Substitutions in an antibody Fv designed against a DsbA family protein

The target is a DsbA family protein from Actinomycetes.

Target sequence: MQTSRSETAGKTQLTYVFDAYCGWCFGFGPALTEFVRQNADSIDLSVVSGGLFTGERVAPMSSAPYLKSANATIAAQTGAVFGDGYSQLVTDGRFVMDSTDAAIGLAALRAQDPTRALDIAEAMQIAFYRDGRSLSDPETYRSIADYPLFQPHRTAKNLECRLLLEKK

Starting Fv, with the heavy chain (HC) and light chain (LC) each numbered sequentially: VH: QVQLVQSGAELKKPGSSVKVSCKASGYTINYYGMNWVKQAPGQGLEWIGRILPILDLIHYNQDFKDKATLTVDKSTNTAYMELSSLRSEDTAVYYCARQGDGELSDWGQGTLVTVSS VL: DIQMTQSPSTLSASVGDRVTITCKASENVFKSLSWYQQKPGKAPKLLIYGASSLRTGVPSRFSGSGSGTDFTLTISSLQPDDFATYYCGQTNLRSVTFGQGTKVEVK

Predicted starting complex, target first:
């Protein structure tokens, strides 16, 4: 997926390069959401998809045995809650994380309401990391489109994420 | 270059159904929302529903959920709206409109459906 | 469901007049509001998206403003081509909602 950077009159451009399957993005998400909302008058945010699990990296979760310990570390450092639905996917190991499918889902929903791009990205991660829902399943996106805005009360402890934030 | 070309006017009897087509060119319909809008004679615009084919996602205006059925044929790049159990108040011009980035950026020319006995 | 209330319903104006049309949403829609122009027998045409962004090819005499619930379309100096009906429209993840329309007529 390509993104363009543009200058919005009177606002700083910020591009959030997001991947729905990035556990650190899930942990960092609430802090970013709060930062953007508190600075809405001075920031114009673009949300674009990264490609963490594309090409040769598209494989069953069982090929990533480090997930359980990595998730525990993220939870400890960010307060993120990895739910039972997701834990069942980790235990089963057959689910395939495909970042291209998630990128298409984000782009399709974002086009319906661009002002909710960050909310959509957060909802996708909650659907996966809390509920264990597939981001390759259209029903997941129907649920996201039908839900009210999510407003979590979370504390971010770690700002490190493999996402690129660009100030313009 | 984006063009939406709708099927021609229809004259229908009460109780019958009609299927209006909207053939897209200049883009692939799979990736964009396709909206349908009703405009009765002398009236404003009334949203019927939207289909977003890539996600198999369809939303209807509650007033039309038992009246309209939205489908697409990806192989012909064509969207369809079927109206069932036609009544005189279904007489209107019906538009298809491609959803851009939060807006209805491209519109078909409209299809007049007239329902009379 | 979001309701969009547009005013006035009809507006009589002369060429050169400044025209202002308002649109009020029943709940916060942020900047997810568009303005459309429709001439008799023709499909609507997008003028403004994101509350204030002009579509390519739309004359600069058209401007949009607002956020949240209150939005305004302004034509700074009305031209003969601008006599038409104008609609606001709101788009979200579940639906699209239009205002009732404002007919701008020759005085």
């Amino acid at each position: 997926m390509q993104t363009s950077r543009s200058e919005t009159a009177g606002k700083t451009q910020l591009t959030y390069v997001f991947d729905a399957y990035c556990g650190w993005c899930f942990g960092f998400g609430p802090a970013l959401t709060e930062f953007v909302r508190q600075n809405a008058d001075s920031i114009d945010l673009s949300v674009v998809s990264g490609g963490l699990f594309t090409g040769e990296r598209v494989a069953p979760m069982s090929s990533a045995p480090y997930l359980k310990s990595a998730n525990a570390t993220i939870a400890a450092q960010t307060g993120a809650v990895f739910g039972d639905g997701y834990s069942q996917l980790v235990t089963d190991g057959r689910f395939v994380m495909d970042s291209t499918d998630a990128a298409i889902g984000l782009a399709a929903l974002r086009a319906q309401d661009p002002t909710r791009a960050l909310d959509i990205a957060e909802a996708m991660q909650i659907a996966f990391y809390r509920d264990g829902r597939s981001l390759s399943d259209p029903e997941t996106y129907r649920s996201i489109a039908d839900y009210p805005l999510f407003q979590p009360h979370r504390t971010a402890k770690n700002l490190e994420c493999r996402l690129l934030l660009e100030k313009k | 270059q984006v063009q939406l070309v709708q099927s021609g006017a229809e004259l229908k009897k009460p109780g019958s159904s009609v299927k209006v087509s909207c053939k897209a060119s200049g883009y692939t319909i799979n990736y964009y929302g396709m909206n349908w809008v009703k405009q009765a004679p002398g009236q404003g615009l009334e949203w019927i529903g939207r289909i977003l084919p890539i996600l198999d996602l369809i939303h209807y205006n509650q007033d039309f959920k038992d009246k309209a059925t939205l489908t697409v044929d990806k192989s012909t790049n064509t969207a369809y709206m079927e109206l069932s159990s036609l009544r005189s108040e279904d007489t209107a011009v019906y538009y298809c409109a491609r959803q851009g980035d939060g807006e209805l950026s491209d519109w078909g020319q409209g299809t007049l459906v007239t329902v009379s006995s | 469901d979001i309701q969009m209330t547009q005013s006035p319903s009809t507006l009589s104006a002369s060429v050169g007049d400044r025209v202002t049309i308002t649109c009020k949403a029943s709940e916060n829609v942020f900047k997810s509001l568009s303005w459309y122009q429709q001439k008799p027998g023709k499909a609507p045409k997008l003028l403004i998206y994101g509350a204030s962004s002009l579509r390519t090819g739309v004359p600069s005499r058209f401007s949009g403003s607002g956020s949240g619930t209150d939005f305004t379309l302004t034509i700074s100096s009305l031209q003969p081509d601008d006599f038409a009906t104008y609609y606001c429209g709101q788009t979200n993840l579940r639906s699209v909602t239009f205002g009732q329309g404002t007919k701008v007529e020759v005085k």

All structures and binding effects described here are predicted by computation, not measured.

The first mutant combines HC Arg50Glu and HC Leu52Glu, and predicted binding is much weaker than for the parent, the best design so far. In the parent, HC Arg50 hydrogen-bonds to target Gln112, while HC Leu52 rests against target Ala108 and Gln112. The mutant has no reliable binding pose. Neighboring carboxylates may be costly to bury against this uncharged stretch of helix.

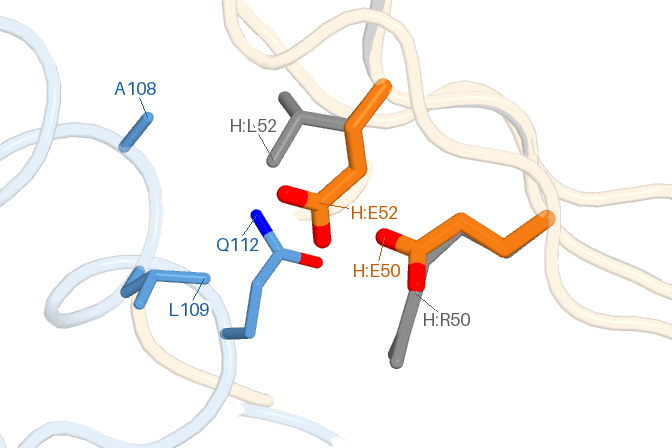
HC Arg50Glu and Leu52Glu overlaid on the parent's pose near target Ala108, Leu109 and Gln112, with old side chains gray, new ones orange and target residues blue. Throughout, dashed lines are the polar contacts of just the one model drawn; the text goes by what most predictions agree on, which may be fewer bonds.

With HC Leu52Phe and HC Leu55Gln, predicted binding is again far weaker. These CDR-H2 leucines normally cover target Ala108, with HC Leu55 also reaching target Leu109 and Tyr141. No dependable pose emerges. The ring may crowd the helix, or the amide may be a poor partner for this nonpolar patch.

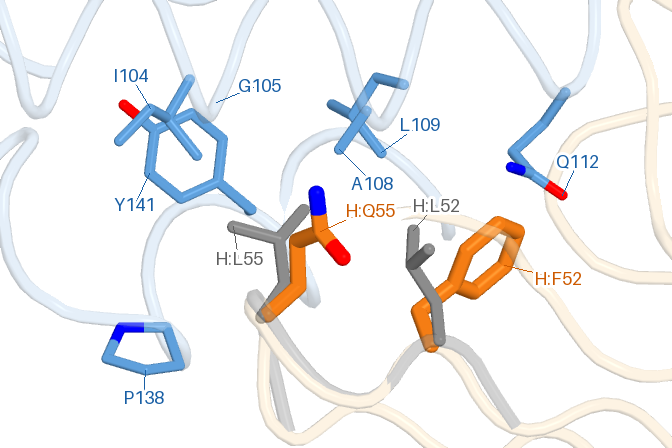
HC Leu52Phe and Leu55Gln overlaid on the parent's pose near target Ala108, Leu109 and Tyr141.

Pairing HC Leu52Tyr with LC Phe30Trp makes predicted binding much weaker. Both substitutions enlarge a contact residue, one facing target Ala108 and Gln112, the other target Arg116. The pose is too uncertain to show new contacts, though another failure involving HC position 52 hints that its leucine is hard to replace.

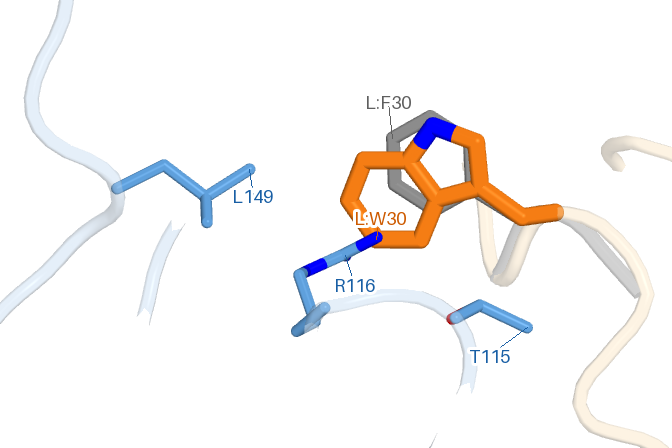
LC Phe30Trp overlaid on the parent's pose near target Thr115, Arg116 and Leu149.

HC Arg50Lys with HC Asp101Asn leaves predicted binding about the same. The lysine keeps the positive charge but loses the hydrogen bond to target Gln112, which it only grazes. HC Asn101 lies against target Pro114 as the aspartate did. Unless the effects cancel, neither that hydrogen bond nor the aspartate's charge seems essential.

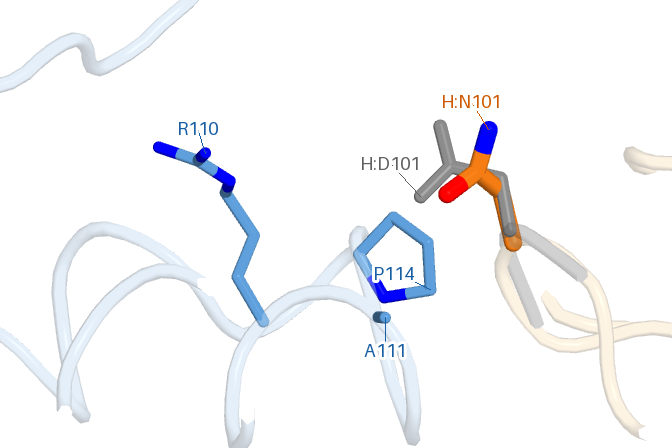
HC Asp101Asn beside target Arg110, Ala111 and Pro114.

For HC Gly33Ala plus LC Leu93Phe, predicted binding is far weaker. HC Gly33 in CDR-H1 only brushes target Gln112, whereas LC Leu93 in CDR-L3 nestles among target Leu109, Asp113, Ile120 and Ala145. The mutant's placement is unreliable. A rigid ring may not fit that recess, but the added methyl group could also contribute.

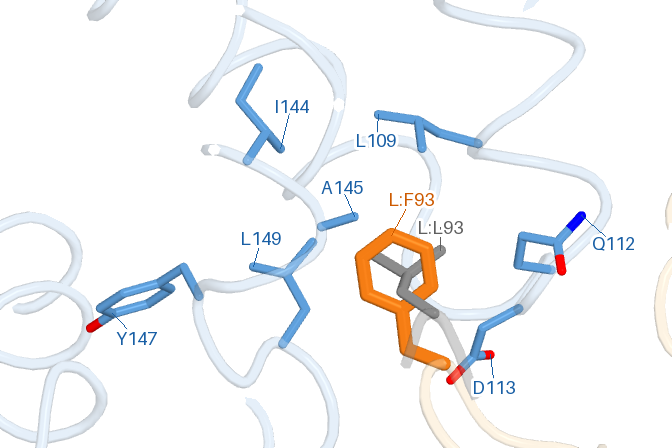
LC Leu93Phe near target Leu109, Asp113 and Ala145.

The mutant carrying HC Gln99Phe and LC Leu93Ile also has much weaker predicted binding. HC Gln99 in CDR-H3 hydrogen-bonds to the backbone of target Gln112, which a phenylalanine side chain cannot do, and isoleucine moves the branch point of the LC side chain facing target Leu109. Without a trustworthy pose, the effects cannot be separated.

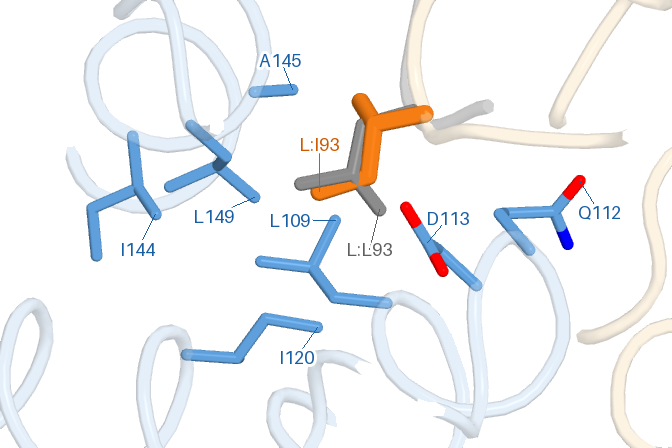
LC Leu93Ile near target Leu109, Ile120 and Ala145.

HC Arg50Phe and LC Ser32Asn together give far weaker predicted binding. The parent residues hydrogen-bond to target Gln112 and Asp113, respectively, where a helix runs into a loop. No convincing pose forms. The ring may suit this polar spot poorly, or asparagine may be too long to replace the serine.

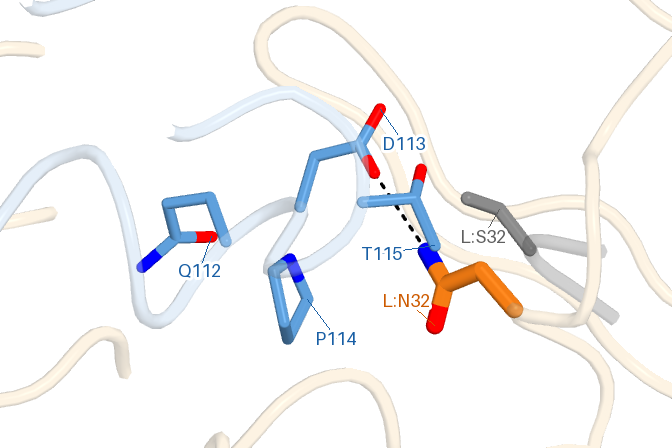
LC Ser32Asn near target Gln112, Asp113 and Pro114.

With HC Gly33Asp and HC Asp101Glu, predicted binding is weaker. HC Asp33 gains a hydrogen bond to target Gln112, and HC Glu101 leaves target Pro114 to lie against Ala111 and form a salt bridge with Arg110. HC Gln99 gains a bond to the target Ala111 backbone. However, HC Leu52 and Gln99 lose their packing against target Gln112, and LC Leu93 loses target Ala145. The new polar contacts apparently do not repay the lost packing and the cost of shedding water.

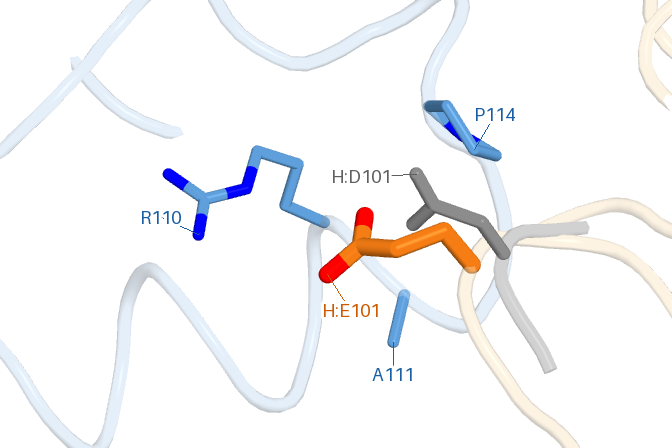
HC Asp101Glu beside target Arg110, Ala111 and Pro114.

Combining HC Leu57Tyr with LC Phe30Trp leaves predicted binding essentially unchanged. The tyrosine keeps the leucine's contact with target Arg142, extends to Ala145 and hydrogen-bonds to Asp146. The tryptophan sits on target Thr115 instead of Arg116. Further contacts appear elsewhere, including HC Leu55 with target Pro138, yet bring no net gain. Since LC Trp30 is tolerated here, HC Leu52Tyr is the likelier cause of the earlier loss.

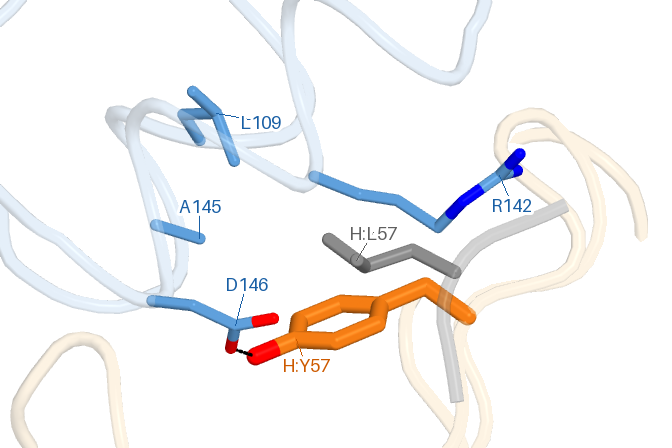
HC Leu57Tyr beside target Arg142, Ala145 and Asp146.

Predicted binding is much weaker for HC Leu52Thr with HC Ile54Met. Threonine offers less nonpolar surface to target Ala108, and flexible methionine replaces a branched residue resting on target Ile104. The pose is unresolved. With larger, smaller and charged replacements all appearing in poor mutants, HC position 52 may need leucine's particular shape.

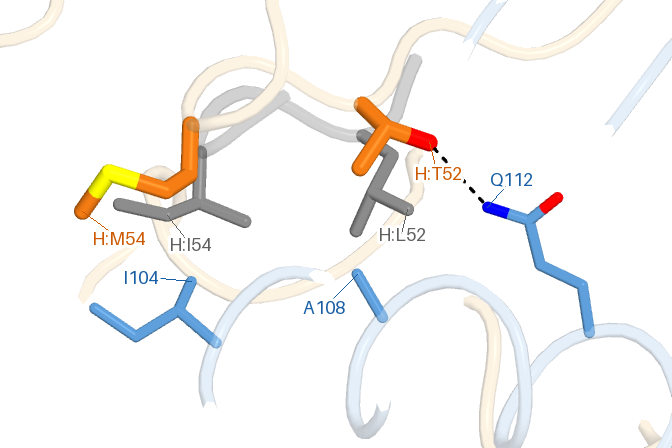
HC Leu52Thr and Ile54Met near target Ile104, Ala108 and Gln112.

HC Gly100Met and HC Gly102Ser yield far weaker predicted binding. In the parent, HC Gly100 skims target Ala111, and HC Gly102 makes a backbone-to-backbone hydrogen bond with it. The mutant finds no reliable pose. Glycine permits tight turns and close approach, so either added side chain could distort CDR-H3 or hold it off the helix.

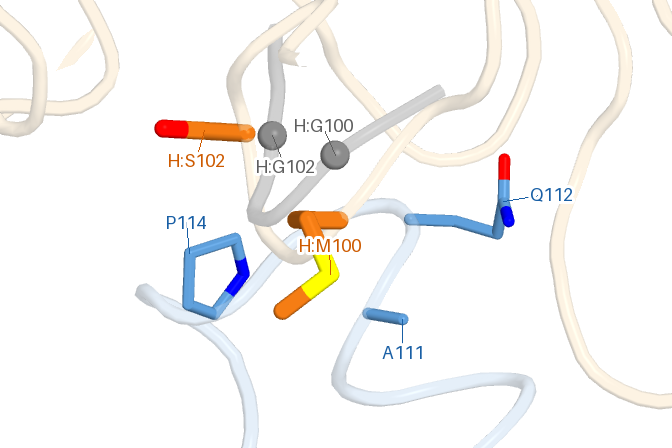
HC Gly100Met and Gly102Ser near target Ala111, Gln112 and Pro114.

Introducing HC Gln99Asp with LC Arg94Val makes predicted binding much weaker, with no dependable pose. Aspartate is shorter than glutamine and cannot donate a hydrogen bond to a target backbone carbonyl such as that of Gln112. Valine removes a long, positive side chain from beside target Ala145 and the acidic Asp146. Either change could be responsible.

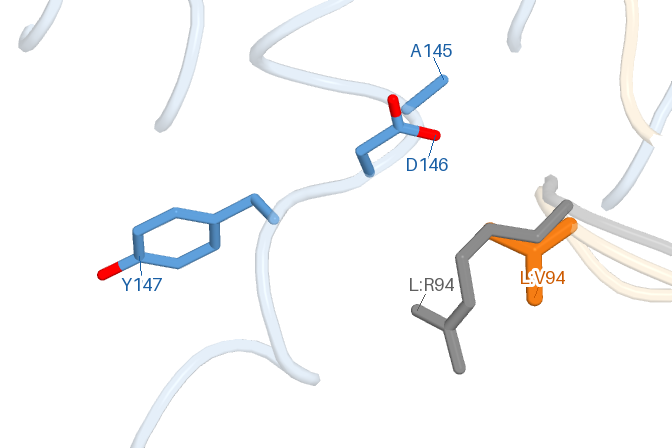
LC Arg94Val near target Ala145, Asp146 and Tyr147.

With HC Leu55Tyr and LC Leu93Thr, predicted binding is stronger. HC Leu55 lay on target Ala108, Leu109 and Tyr141. The tyrosine instead packs against target Gly105, Pro138 and Tyr141, hydrogen-bonds to the Gly105 backbone and uses its own backbone to bond with Arg142. Having no side chain, the target glycine plausibly leaves room for a ring and its hydroxyl.

LC Thr93 gives up the leucine's close packing and only lightly touches target Gln112, Asp113 and Ala145. Its neighbor LC Asn92 now lies against target Asp113 and forms a backbone-to-backbone bond with Gln112, while HC Gln99 bonds to the target Ala111 backbone. The smaller threonine may let CDR-L3 settle closer. HC Leu52, Ile54 and Asp101 lose their packing on target Gln112, Ile104 and Pro114, respectively. Neither substitution can be credited alone, and both are carried forward in the new parent.

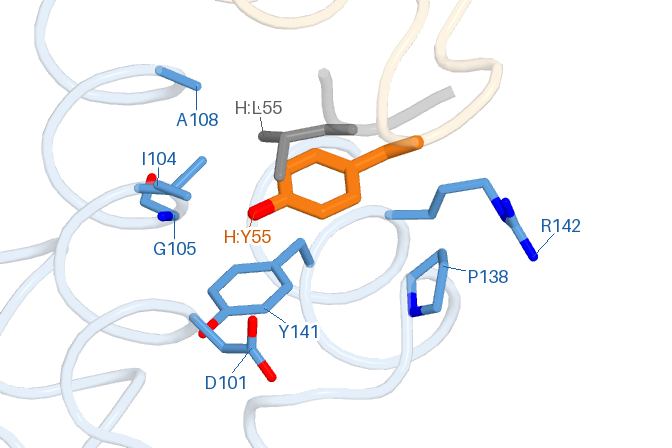
HC Leu55Tyr beside target Gly105, Pro138, Tyr141 and Arg142.

Against this parent, HC Leu57Ala with LC Phe30Tyr gives far weaker predicted binding. HC Leu57 here covers target Arg142 and Ala145, and LC Phe30 rests on target Thr115. The mutant's pose is uncertain. Because tyrosine at HC 57 and tryptophan at LC 30 were tolerated earlier, the loss of bulk at HC 57 is the more plausible cause.

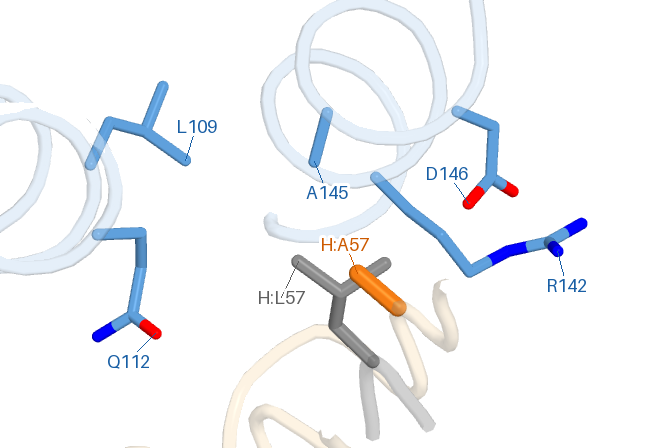
HC Leu57Ala near target Arg142, Ala145 and Asp146.

HC Glu103Asn paired with LC Phe30Glu makes predicted binding stronger. HC position 103 has no persistent target contact before or after, and LC Glu30 lies against target Thr115 just as the phenylalanine did. The contacts do not explain the gain. Moving a negative charge from CDR-H3 to CDR-L1 might improve the electrostatic match, perhaps through nearby target Arg116, though no salt bridge is seen. Both substitutions join the parent.

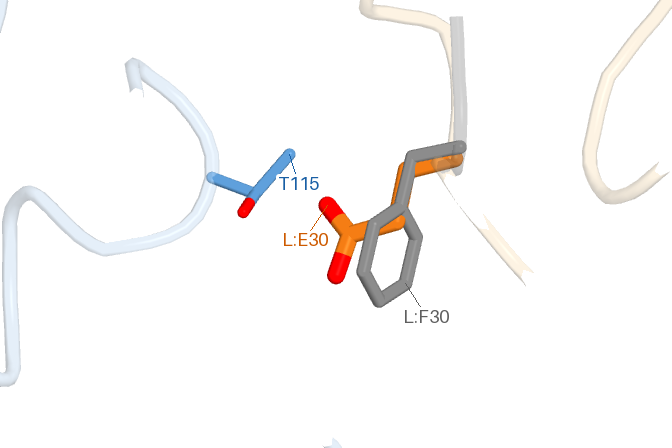
LC Phe30Glu beside target Thr115.

For HC Leu52Asn with LC Thr91Val, predicted binding is much weaker. Asparagine puts a polar amide where leucine covers target Ala108. Valine retains threonine's shape but lacks the hydroxyl that bonds to the target Gln112 backbone. No reliable pose remains, and either loss could account for it.

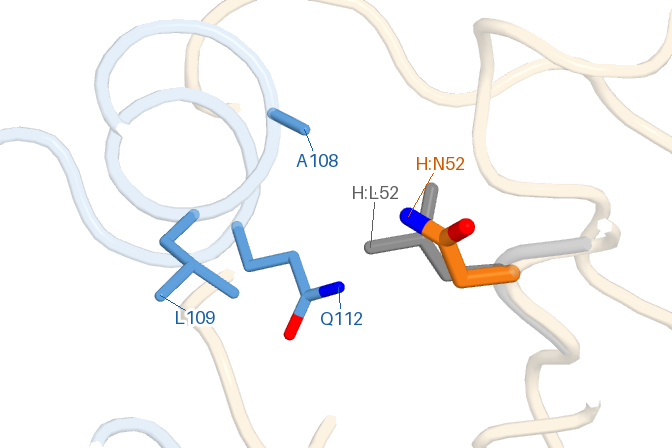
HC Leu52Asn overlaid on the parent's pose near target Ala108, Leu109 and Gln112.

The mutant with HC Tyr31Pro and HC Arg50Tyr has far weaker predicted binding. HC Tyr50 preserves the arginine's hydrogen bond and packing with target Gln112, and packing is gained between HC Gln99 and target Gln112 and between LC Arg94 and target Asp146. HC Pro31, however, loses the tyrosine's contact with target Ile104. That loss or a strained CDR-H1 may be the cause, as may the missing charge at HC 50, where only lysine appeared in a tolerated mutant.

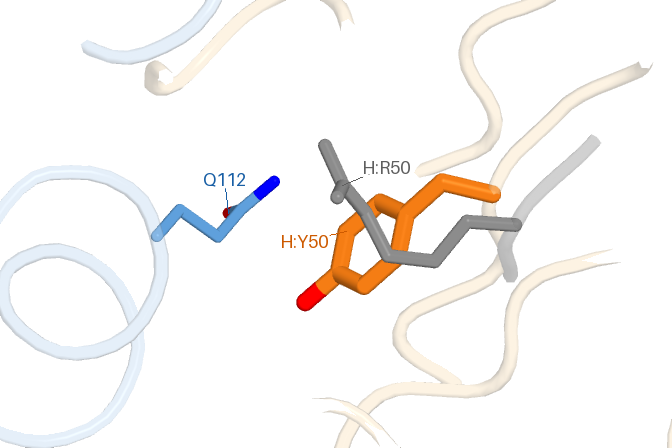
HC Arg50Tyr beside target Gln112.

The best design overall carries HC Leu55Tyr, HC Glu103Asn, LC Phe30Glu and LC Leu93Thr. Its predicted binding is much stronger than that of the starting Fv, and its modelled interface is confident.

Final sequence: VH: QVQLVQSGAELKKPGSSVKVSCKASGYTINYYGMNWVKQAPGQGLEWIGRILPIYDLIHYNQDFKDKATLTVDKSTNTAYMELSSLRSEDTAVYYCARQGDGNLSDWGQGTLVTVSS VL: DIQMTQSPSTLSASVGDRVTITCKASENVEKSLSWYQQKPGKAPKLLIYGASSLRTGVPSRFSGSGSGTDFTLTISSLQPDDFATYYCGQTNTRSVTFGQGTKVEVK

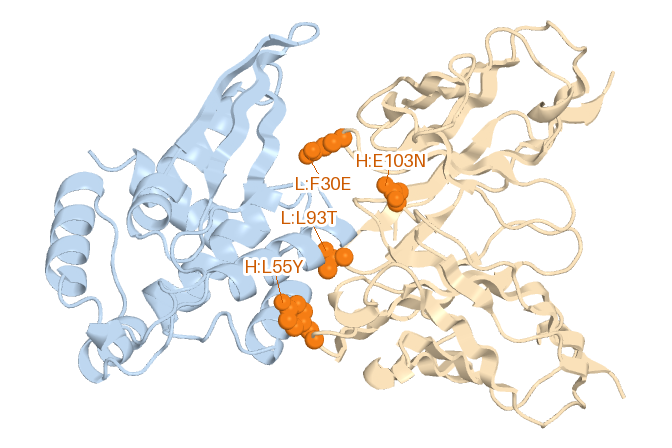
The final complex, with the target pale blue, the binder pale orange and side chains that differ from the start as orange spheres.

The predictions favor a binder that grips the helix end at target Ala111 and Gln112 with hydrogen bonds, mostly to its backbone. That means keeping glutamine at HC 99, glycines at HC 100 and 102, a hydroxyl at LC 91, the backbone contact of LC Asn92 and a long, positive side chain at HC 50. Along the helices, they favor tyrosine at HC 31 over target Ile104, leucine at HC 52 over Ala108, and tyrosine at HC 55 between Gly105, Pro138 and Tyr141, together with a small threonine at LC 93. Target Arg142 and Ala145 suit a leucine or larger side chain at HC 57, with HC His59 bonding to target Asp146. Glutamate at LC 30, beside target Thr115, is favored in combination with asparagine at HC 103.

The predictions argue against replacing HC Leu52, adding side chains to the CDR-H3 glycines, trimming HC 57 to alanine, placing rings at HC 50, HC 99 or LC 93, and trading packing for extra charged contacts. Because every substitution came in a pair, these preferences for individual positions remain inferences.